Minibinder variants against the nickel metallochaperone HypA

The target was the hydrogenase maturation nickel metallochaperone HypA from Hyphomicrobiales.

Target sequence: MHEASIAMSILRIAVTAMEDQHDAEVDLIRISIGKLKAIEPELLVHSFSALSKGTVCEKARLDYREIPVTVRCRSCEAISEIQRFRFHCAECRGTDLEILTGRELRVEKILAMPVQTRGLSKHVCGSC

Starting binder sequence: GKLEINITMDYDPDGEPPSYVFIHIRVDRRDESAERMARRLVEAFKELFGAETVEVVIEEFDAEQ

In silico complex, binder last:
């Protein structure tokens, strides 16, 4: 499954980064998805949630952003955004197009934050 | 500490490996732990994704950010 493979790879990256980060967990993972990749966001989030159980990412929020399809017309050189997958130049209606964006899949951010420990912090032992 | 990792790559599990990966690591204090994390991430991207070039920058958080 395309979404599950992506989710597993994201999880492995985050777990690798956190190997030496004791008492911290992943809070947020942000990704950008090109419309042409046809990723189902709900399947991606569901897959990640299932795979992340028992890891430092168990409570992580997976946030995604969509990258629009943009093209350059080879006939008139106009740059335009493709709407509803209708591949025509917005200026001259030509169909000889070079795809500039919309095929990306990027991992933009992994944010980790400390986990508060109940009754075990140095401040509890902090005979302040 | 607080940790933020920003990764720039075009990743497709069904496509070609990324030829270039850029990793920006922000930590509270740049120390040996951060350096080990950077090396581990470089190795992981080469092994897991087949990346040809992986570059890493380590930066500390600004107190006002």
């Amino acid at each position: 499954m395309h979404e599950a493979s992506i989710a597993m790879s994201i999880l492995r990256i985050a777990v690798t980064a956190m190997e030496d980060q004791h008492d911290a967990e992943v809070d947020l993972i942000r990704i950008s998805i090109g419309k042409l990749k046809a990723i189902e966001p709900e399947l991606l989030v569901h897959s990640f949630s299932a795979l992340s159980k028992g890891t430092v990412c168990e409570k992580a929020r997976l946030d995604y952003r969509e990258i629009p399809v943009t093209v350059r017309c080879r006939s008139c050189e106009a740059i335009s955004e493709i709407q509803r997958f209708r591949f025509h130049c917005a200026e001259c209606r030509g169909t000889d197009l070079e795809i500039l964006t919309g095929r990306e899949l990027r991992v933009e951010k992994i944010l980790a934050m400390p986990v508060q420990t109940r009754g075990l912090s140095k401040h509890v032992c902090g005979s302040c | 500490g607080k940790l933020e990792i920003n990764i720039t790559m075009d990743y497709d599990p069904d496509g070609e490996p990324p030829s270039y990966v850029f990793i920006h690591i922000r930590v509270d204090r740049r120390d040996e732990s951060a350096e080990r994390m950077a090396r581990r991430l470089v190795e992981a991207f080469k092994e897991l994704f087949g990346a040809e070039t992986v570059e890493v920058v380590i930066e500390e958080f600004d107190a006002e950010q």

All structures and binding outcomes below were computed, and none was checked by experiment.

1. With D14E, the complex was predicted to be about as stable as with the starting binder, which served as the template. Asp14, in a binder loop, only grazed target His2, and Glu14 did the same. The longer side chain kept the charge and found no new partner. The template was unchanged.

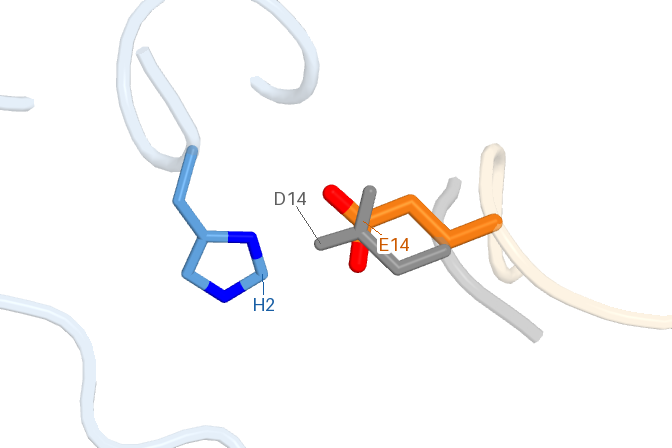
D14E near target His2, with the old side chain in gray, the new one in orange and target residues in blue. The close-ups each come from a single predicted structure, whose polar contacts are dashed; only those that persist from model to model count as bonds in the text.

2. Under K2R/M9F, predicted recognition of the target continued essentially unaltered. Binder Lys2 had rested against target Met113, whereas Arg2 made no persistent contact. On the binder's first strand, Met9 had brushed target Ile13 and Leu105 to Val107, and the aromatic Phe9 merely brushed Glu104 and Leu105. Binder Asp10 lost its salt bridge to target Arg106, apparently at little cost. Neither mutation was kept.

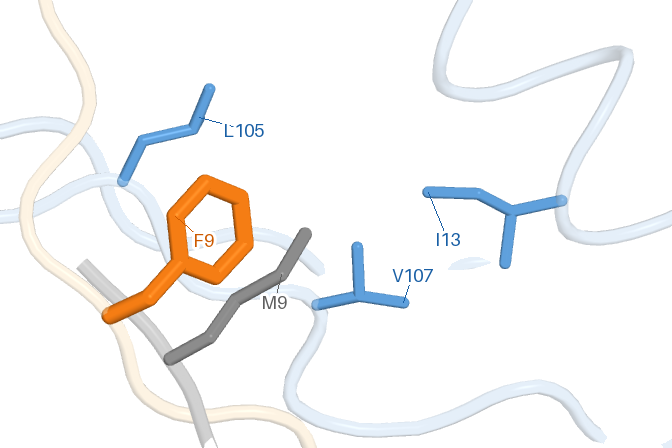
M9F with target Ile13, Leu105 and Val107.

3. In predicted binding, L3R left the binder on par with the template. Leu3, on the first strand, had lain against target Ala112 and shared a backbone hydrogen bond with it. Arg3 instead contacted and hydrogen-bonded to target Gln21. Binder Lys2 gained packing on target Leu111, while binder Asp10 and Asp12 lost salt bridges to target Arg106 and Lys37. Gains and losses may have cancelled, and the template stood.

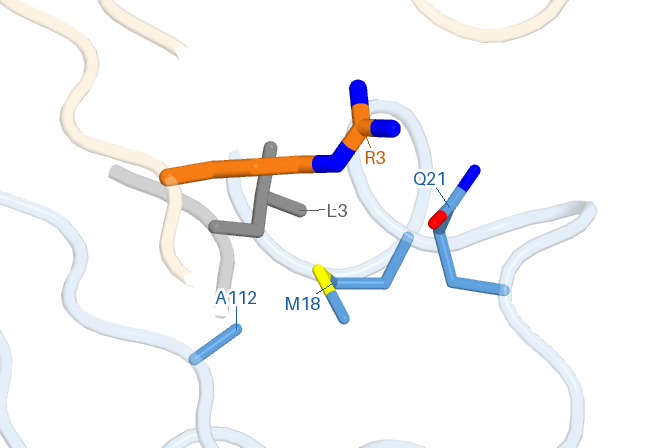
L3R with target Met18, Gln21 and Ala112.

4. With E4H/I5E/A44V, the complex was predicted to be far less stable. In the template, binder Ile5 had paired through its backbone with target Ile110, Glu4 had lightly touched target Lys109 to Leu111, and the helix residue Ala44 had grazed target Thr16. The variant could not be placed reliably on the target. A charge beside hydrophobic Ile110 was a plausible liability, but its effect could not be separated from the others. The variant was dropped.

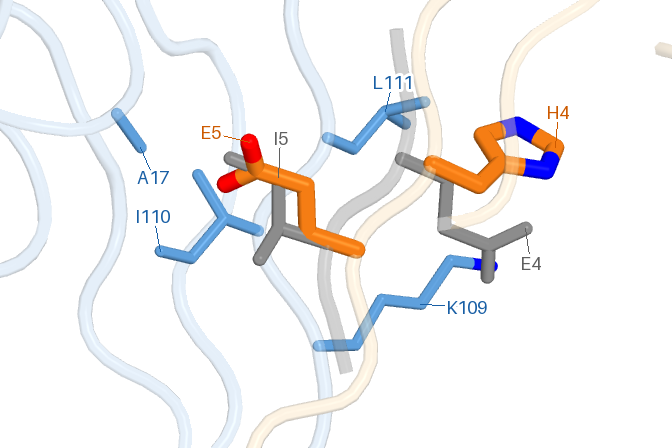
I5E and E4H with target Ala17, Lys109, Ile110 and Leu111.

5. N6S/L48M was expected to leave recognition of the target about the same. Asn6, on the binder's first strand, had hydrogen-bonded to the backbone of target Glu108, while the shorter Ser6 only skimmed Glu108 and Lys109. On the binder helix, Met48 leaned on target Arg12 as Leu48 had. The lost hydrogen bond therefore seemed dispensable. The template was retained.

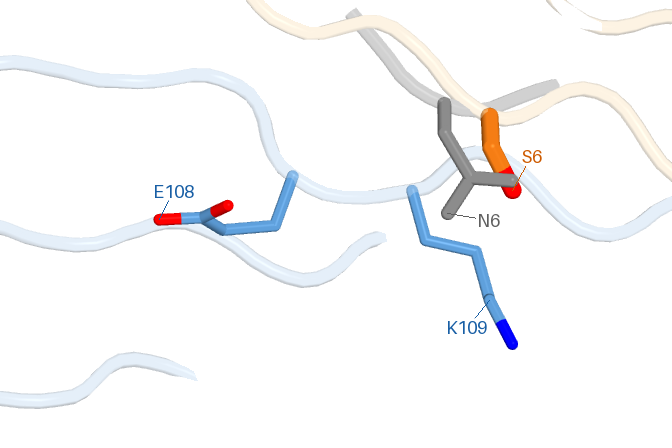
N6S with target Glu108 and Lys109.

6. F45L made the binder far inferior to the template in predicted binding. Phe45, on the binder helix, had packed against target Ile13, and with Leu45 no dependable binding mode emerged. Leucine is also hydrophobic, so this lone mutation suggested that the size or shape of the ring mattered, whether for covering Ile13 or for supporting the binder's fold. Phe45 was kept.

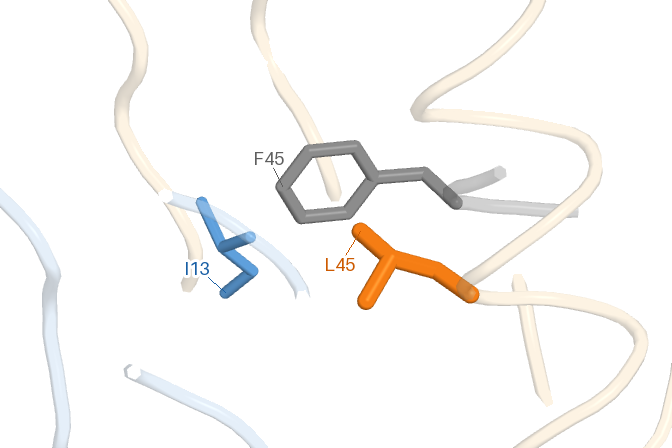
F45L with target Ile13.

7. The complex carrying P13Y/R40Y/F49I was modelled as less stable. The binder's loop residue Pro13 had contacted target His2 and Ile6. On the binder helix, Arg40 had formed salt bridges with target Glu19 and Asp20, and Phe49 had covered target Ser9 and Ile13. The variant's placement was too uncertain to assign new contacts. Tyrosine could not supply the positive charge and isoleucine lacked the ring, but no single cause was established. The template stayed.

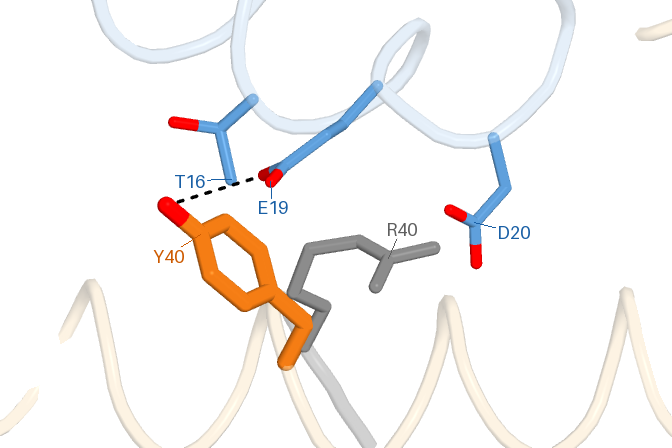
R40Y with target Thr16, Glu19 and Asp20.

8. With L3I/E16D/R40K, predicted recognition of the target improved greatly. Binder Ile3 retained the contacts of Leu3 with target Ala112 and also packed against Met18 and Gln21. Binder Lys40 preserved the salt bridges to target Glu19 and Asp20, and binder loop position 16 had no lasting contact before or after. Elsewhere, binder Ile7 gained a backbone hydrogen bond to target Glu108, Lys2 gained packing on target Leu111, and Asp14 formed a salt bridge with target Lys37. Branched isoleucine, which favors strands, may have helped seat the strand, although no mutation was tested alone. This variant became the template.

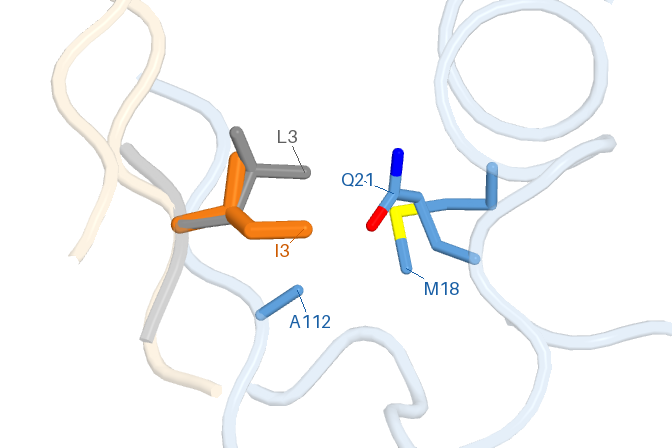
L3I with target Met18, Gln21 and Ala112.

9. G15S gave a binder predicted to be superior to the template. Neither Gly15 nor Ser15, in the binder loop, touched the target consistently. However, binder Ile7 gained packing on target Glu108, and Met9 on target Arg106 and Val107. Binder Tyr11 lost its backbone pairing with target Leu105, and Asp12 and Pro13 lost contact with target Lys37. Replacing flexible glycine may have restricted the loop and settled the preceding strand. Ser15 was carried forward.

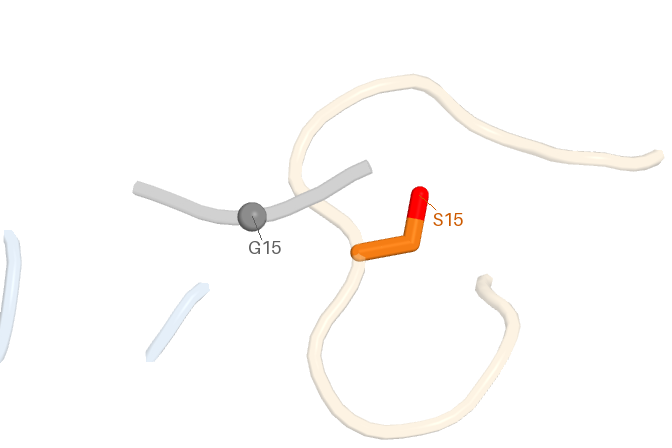
G15S, with the old binder laid onto the new pose and no target residue close enough to be drawn.

10. With L41V/E47I, the complex was expected to be less stable. On the binder helix, Val41 still met target Ala17 as Leu41 had, while Ile47 lost the faint contact of Glu47 with target Arg12. Binder Met9 no longer packed on target Val107, nor Lys40 on target Thr16. Valine is smaller and less suited to helices than leucine, and isoleucine cannot attract arginine electrostatically, so either change could have contributed. Both were discarded.

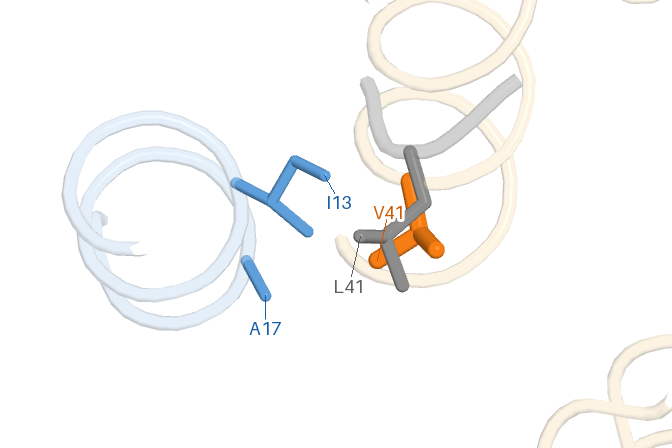
L41V with target Ile13 and Ala17.

11. Under G1F/K40H, predicted recognition deteriorated sharply. The binder's terminal Gly1 had only skimmed the target, whereas Phe1 lay against target Met18, Gln21, Ala24 and Ala112. Binder His40 contacted and hydrogen-bonded to target Glu19 but lacked the salt bridges of Lys40, as expected of a mostly neutral side chain. The binder shifted: Leu41 reached target Thr16, but Lys2 left target Met113, and Ile7 lost its packing and backbone bond with target Glu108. The added bulk evidently did not offset these losses, and the template remained.

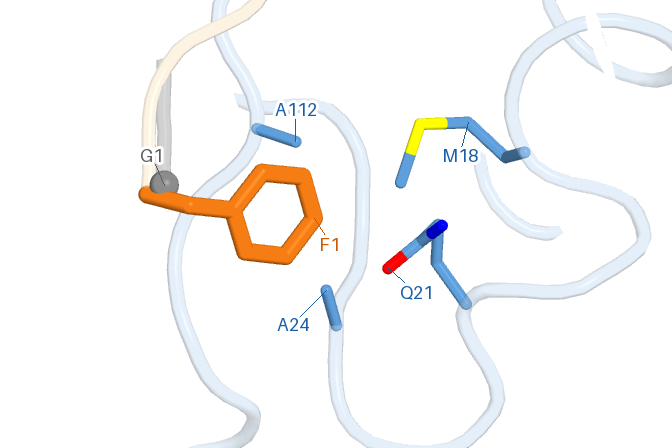
G1F with target Met18, Gln21, Ala24 and Ala112, with the old binder laid onto the new pose.

12. In predicted binding, I3Y/K40R was far inferior to the template. Binder Tyr3 kept the contacts of Ile3 and added a hydrogen bond to target Gln21 and packing on Ala112. Binder Arg40 kept the salt bridges and hydrogen-bonded to the backbone of target Thr16 and Ala17. Yet binder Ile5 lost packing on target Ile110, and Ile7 traded its contacts with target Glu108 for a backbone bond to Val107, as in the starting binder. The larger side chains may have disturbed the strand pairing despite their local gains. Neither was adopted.

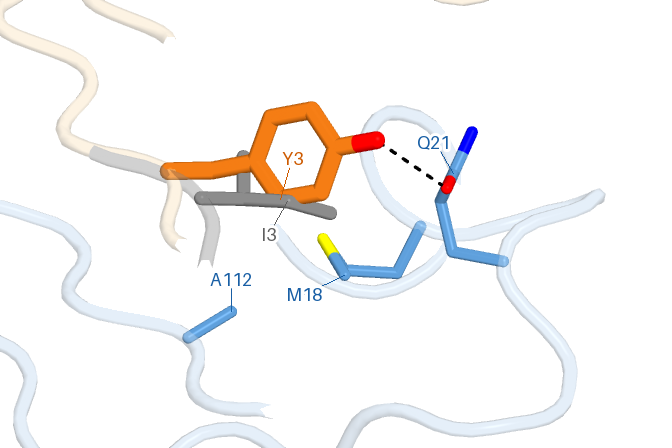
I3Y with target Met18, Gln21 and Ala112.

13. With I5V/S33P/L41T, the computed complex was far less stable. Binder Ile5 had packed and paired with target Ile110, while on the binder helix Ser33 had hydrogen-bonded to target Gln21 and Leu41 had rested on target Ala17. No trustworthy pose was obtained for the variant. Valine and threonine offered less hydrophobic surface and proline had no hydroxyl, but their separate costs were unknown. The template was unchanged.

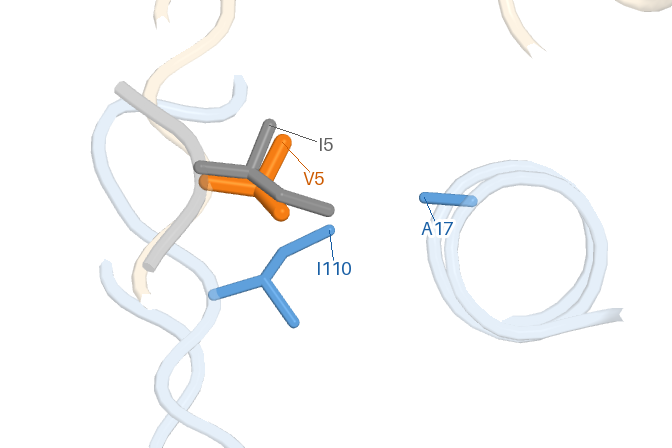
I5V with target Ala17 and Ile110.

14. K40A/L48M was predicted to impair recognition severely. Binder Ala40 just grazed target Thr16 and could not replace the salt bridges of Lys40 to target Glu19 and Asp20. Binder Met48 kept the contact of Leu48 with target Arg12 but not with Ile13. Binder Met9 also lost packing on target Arg106 and Val107, and Phe49 on target Leu105. Since L48M had been tolerated in variant 5, the missing charge was a reasonable suspect, though that comparison involved another template and partner mutation. The variant was set aside.

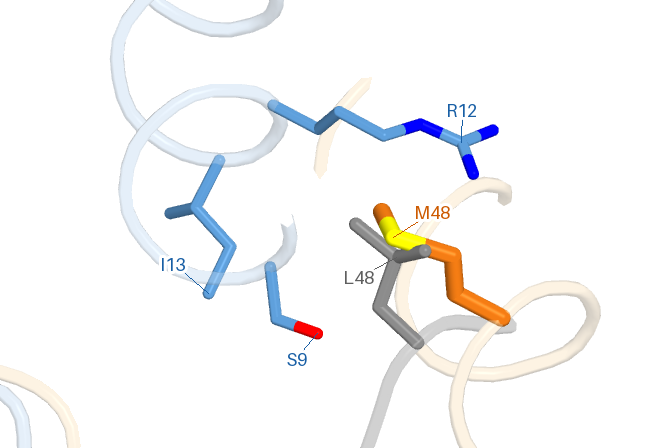
L48M with target Ser9, Arg12 and Ile13.

15. N6D/L48I made the binder superior to the template in predicted binding. Binder Asn6 had by then only brushed target Glu108 and Lys109, whereas the negatively charged Asp6 formed a salt bridge with Lys109. Binder Ile48 kept the packing on target Arg12 and Ile13 and extended it to Ser9. Binder Glu47 gained a salt bridge to target Arg12 and Pro13 reached target Glu98, although Lys40 lost packing on target Thr16. Charge pairing and a closer helix fit could both have helped. This variant became the template.

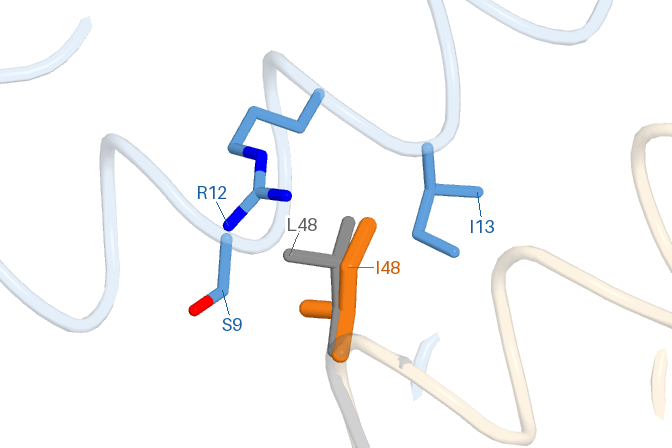
L48I with target Ser9, Arg12 and Ile13.

16. With I7T/I48R, the complex was predicted to be far less stable. Binder Ile7 had packed on target Val107 and Glu108 and paired with the Glu108 backbone, while Ile48 had covered target Ser9, Arg12 and Ile13. The variant had no well-defined pose. Both mutations replaced hydrophobic contact residues with polar ones, and Arg48 may also have been repelled by target Arg12. Both isoleucines were retained.

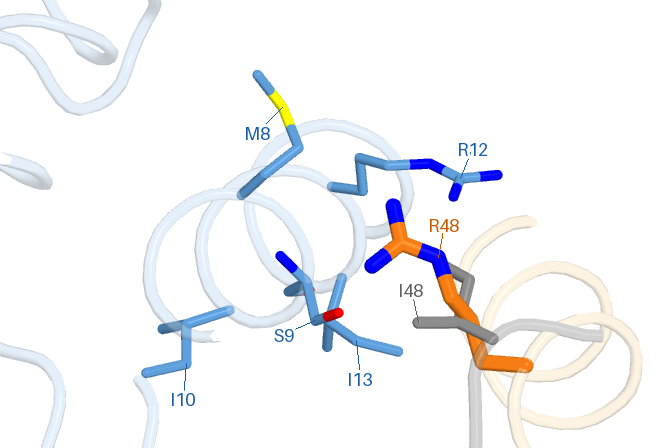
I48R with target Met8, Ser9, Ile10, Arg12 and Ile13, with the variant laid onto the earlier design's pose.

17. Under I3M/M9N, predicted recognition deteriorated. Binder Met3 preserved the contacts of Ile3 and added packing on target Ala112. Binder Met9 had packed on target Arg106 and Val107 and hydrogen-bonded to Arg106 through its backbone, but the shorter, polar Asn9 only grazed Arg106. Binder Tyr11 lost its hydrogen bond to the target Leu105 backbone, Pro13 left target Glu98, and Met37 left target Gln21. This suggested a loosening near the strand's end, though the mutations were not separated. The template stood.

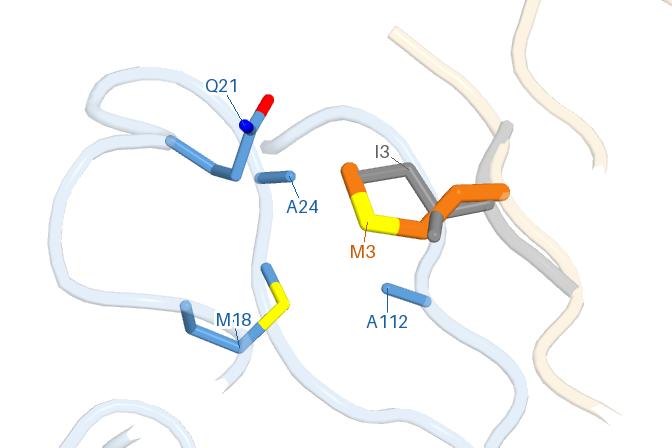
I3M with target Met18, Gln21, Ala24 and Ala112.

The best design was variant 15, which carried L3I/N6D/G15S/E16D/R40K/L48I. It was predicted to bind far better than the starting binder, with a confidently modelled interface.

Final binder sequence: GKIEIDITMDYDPDSDPPSYVFIHIRVDRRDESAERMARKLVEAFKEIFGAETVEVVIEEFDAEQ

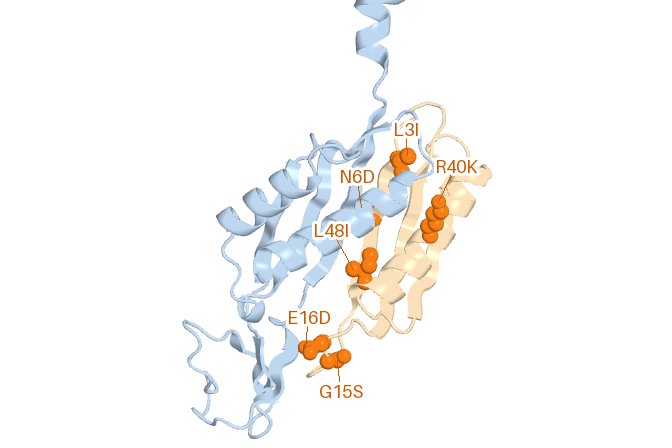
The whole final complex, with the target in pale blue, the binder in pale orange and side chains that differ from the start as orange spheres.

The predictions favored a binder that paired one strand with the target's strand and laid a helix against the target's helix. Along the strand, the preferred design had isoleucine at binder positions 3, 5 and 7, with backbone bonds to target Ala112, Ile110 and Glu108. Binder Met9 lay against target Arg106 and Val107, and the acidic Glu4 and Asp6 faced target Lys109. In the following loop, serine was favored over glycine at binder position 15, even without a target contact.

On the binder helix, the predictions favored hydrophobic Phe45, Ile48 and Phe49 around target Ile13, and Met37 and Leu41 against target Ala17. Complementary charges bordered this patch, with binder Arg36 at target Asp20, Lys40 at target Glu19 and Asp20, and Glu47 at target Arg12.

The clearest change to avoid was replacing binder Phe45 with leucine. Predicted binding also fell in variants that removed the positive charge at binder position 40, put polar side chains at 5, 7, 9, 41 or 48, or added aromatic bulk at 1 or 3, although each of these came with other mutations. Extra local contacts were not favored when they coincided with the loss of the strand's pairing to target Glu108.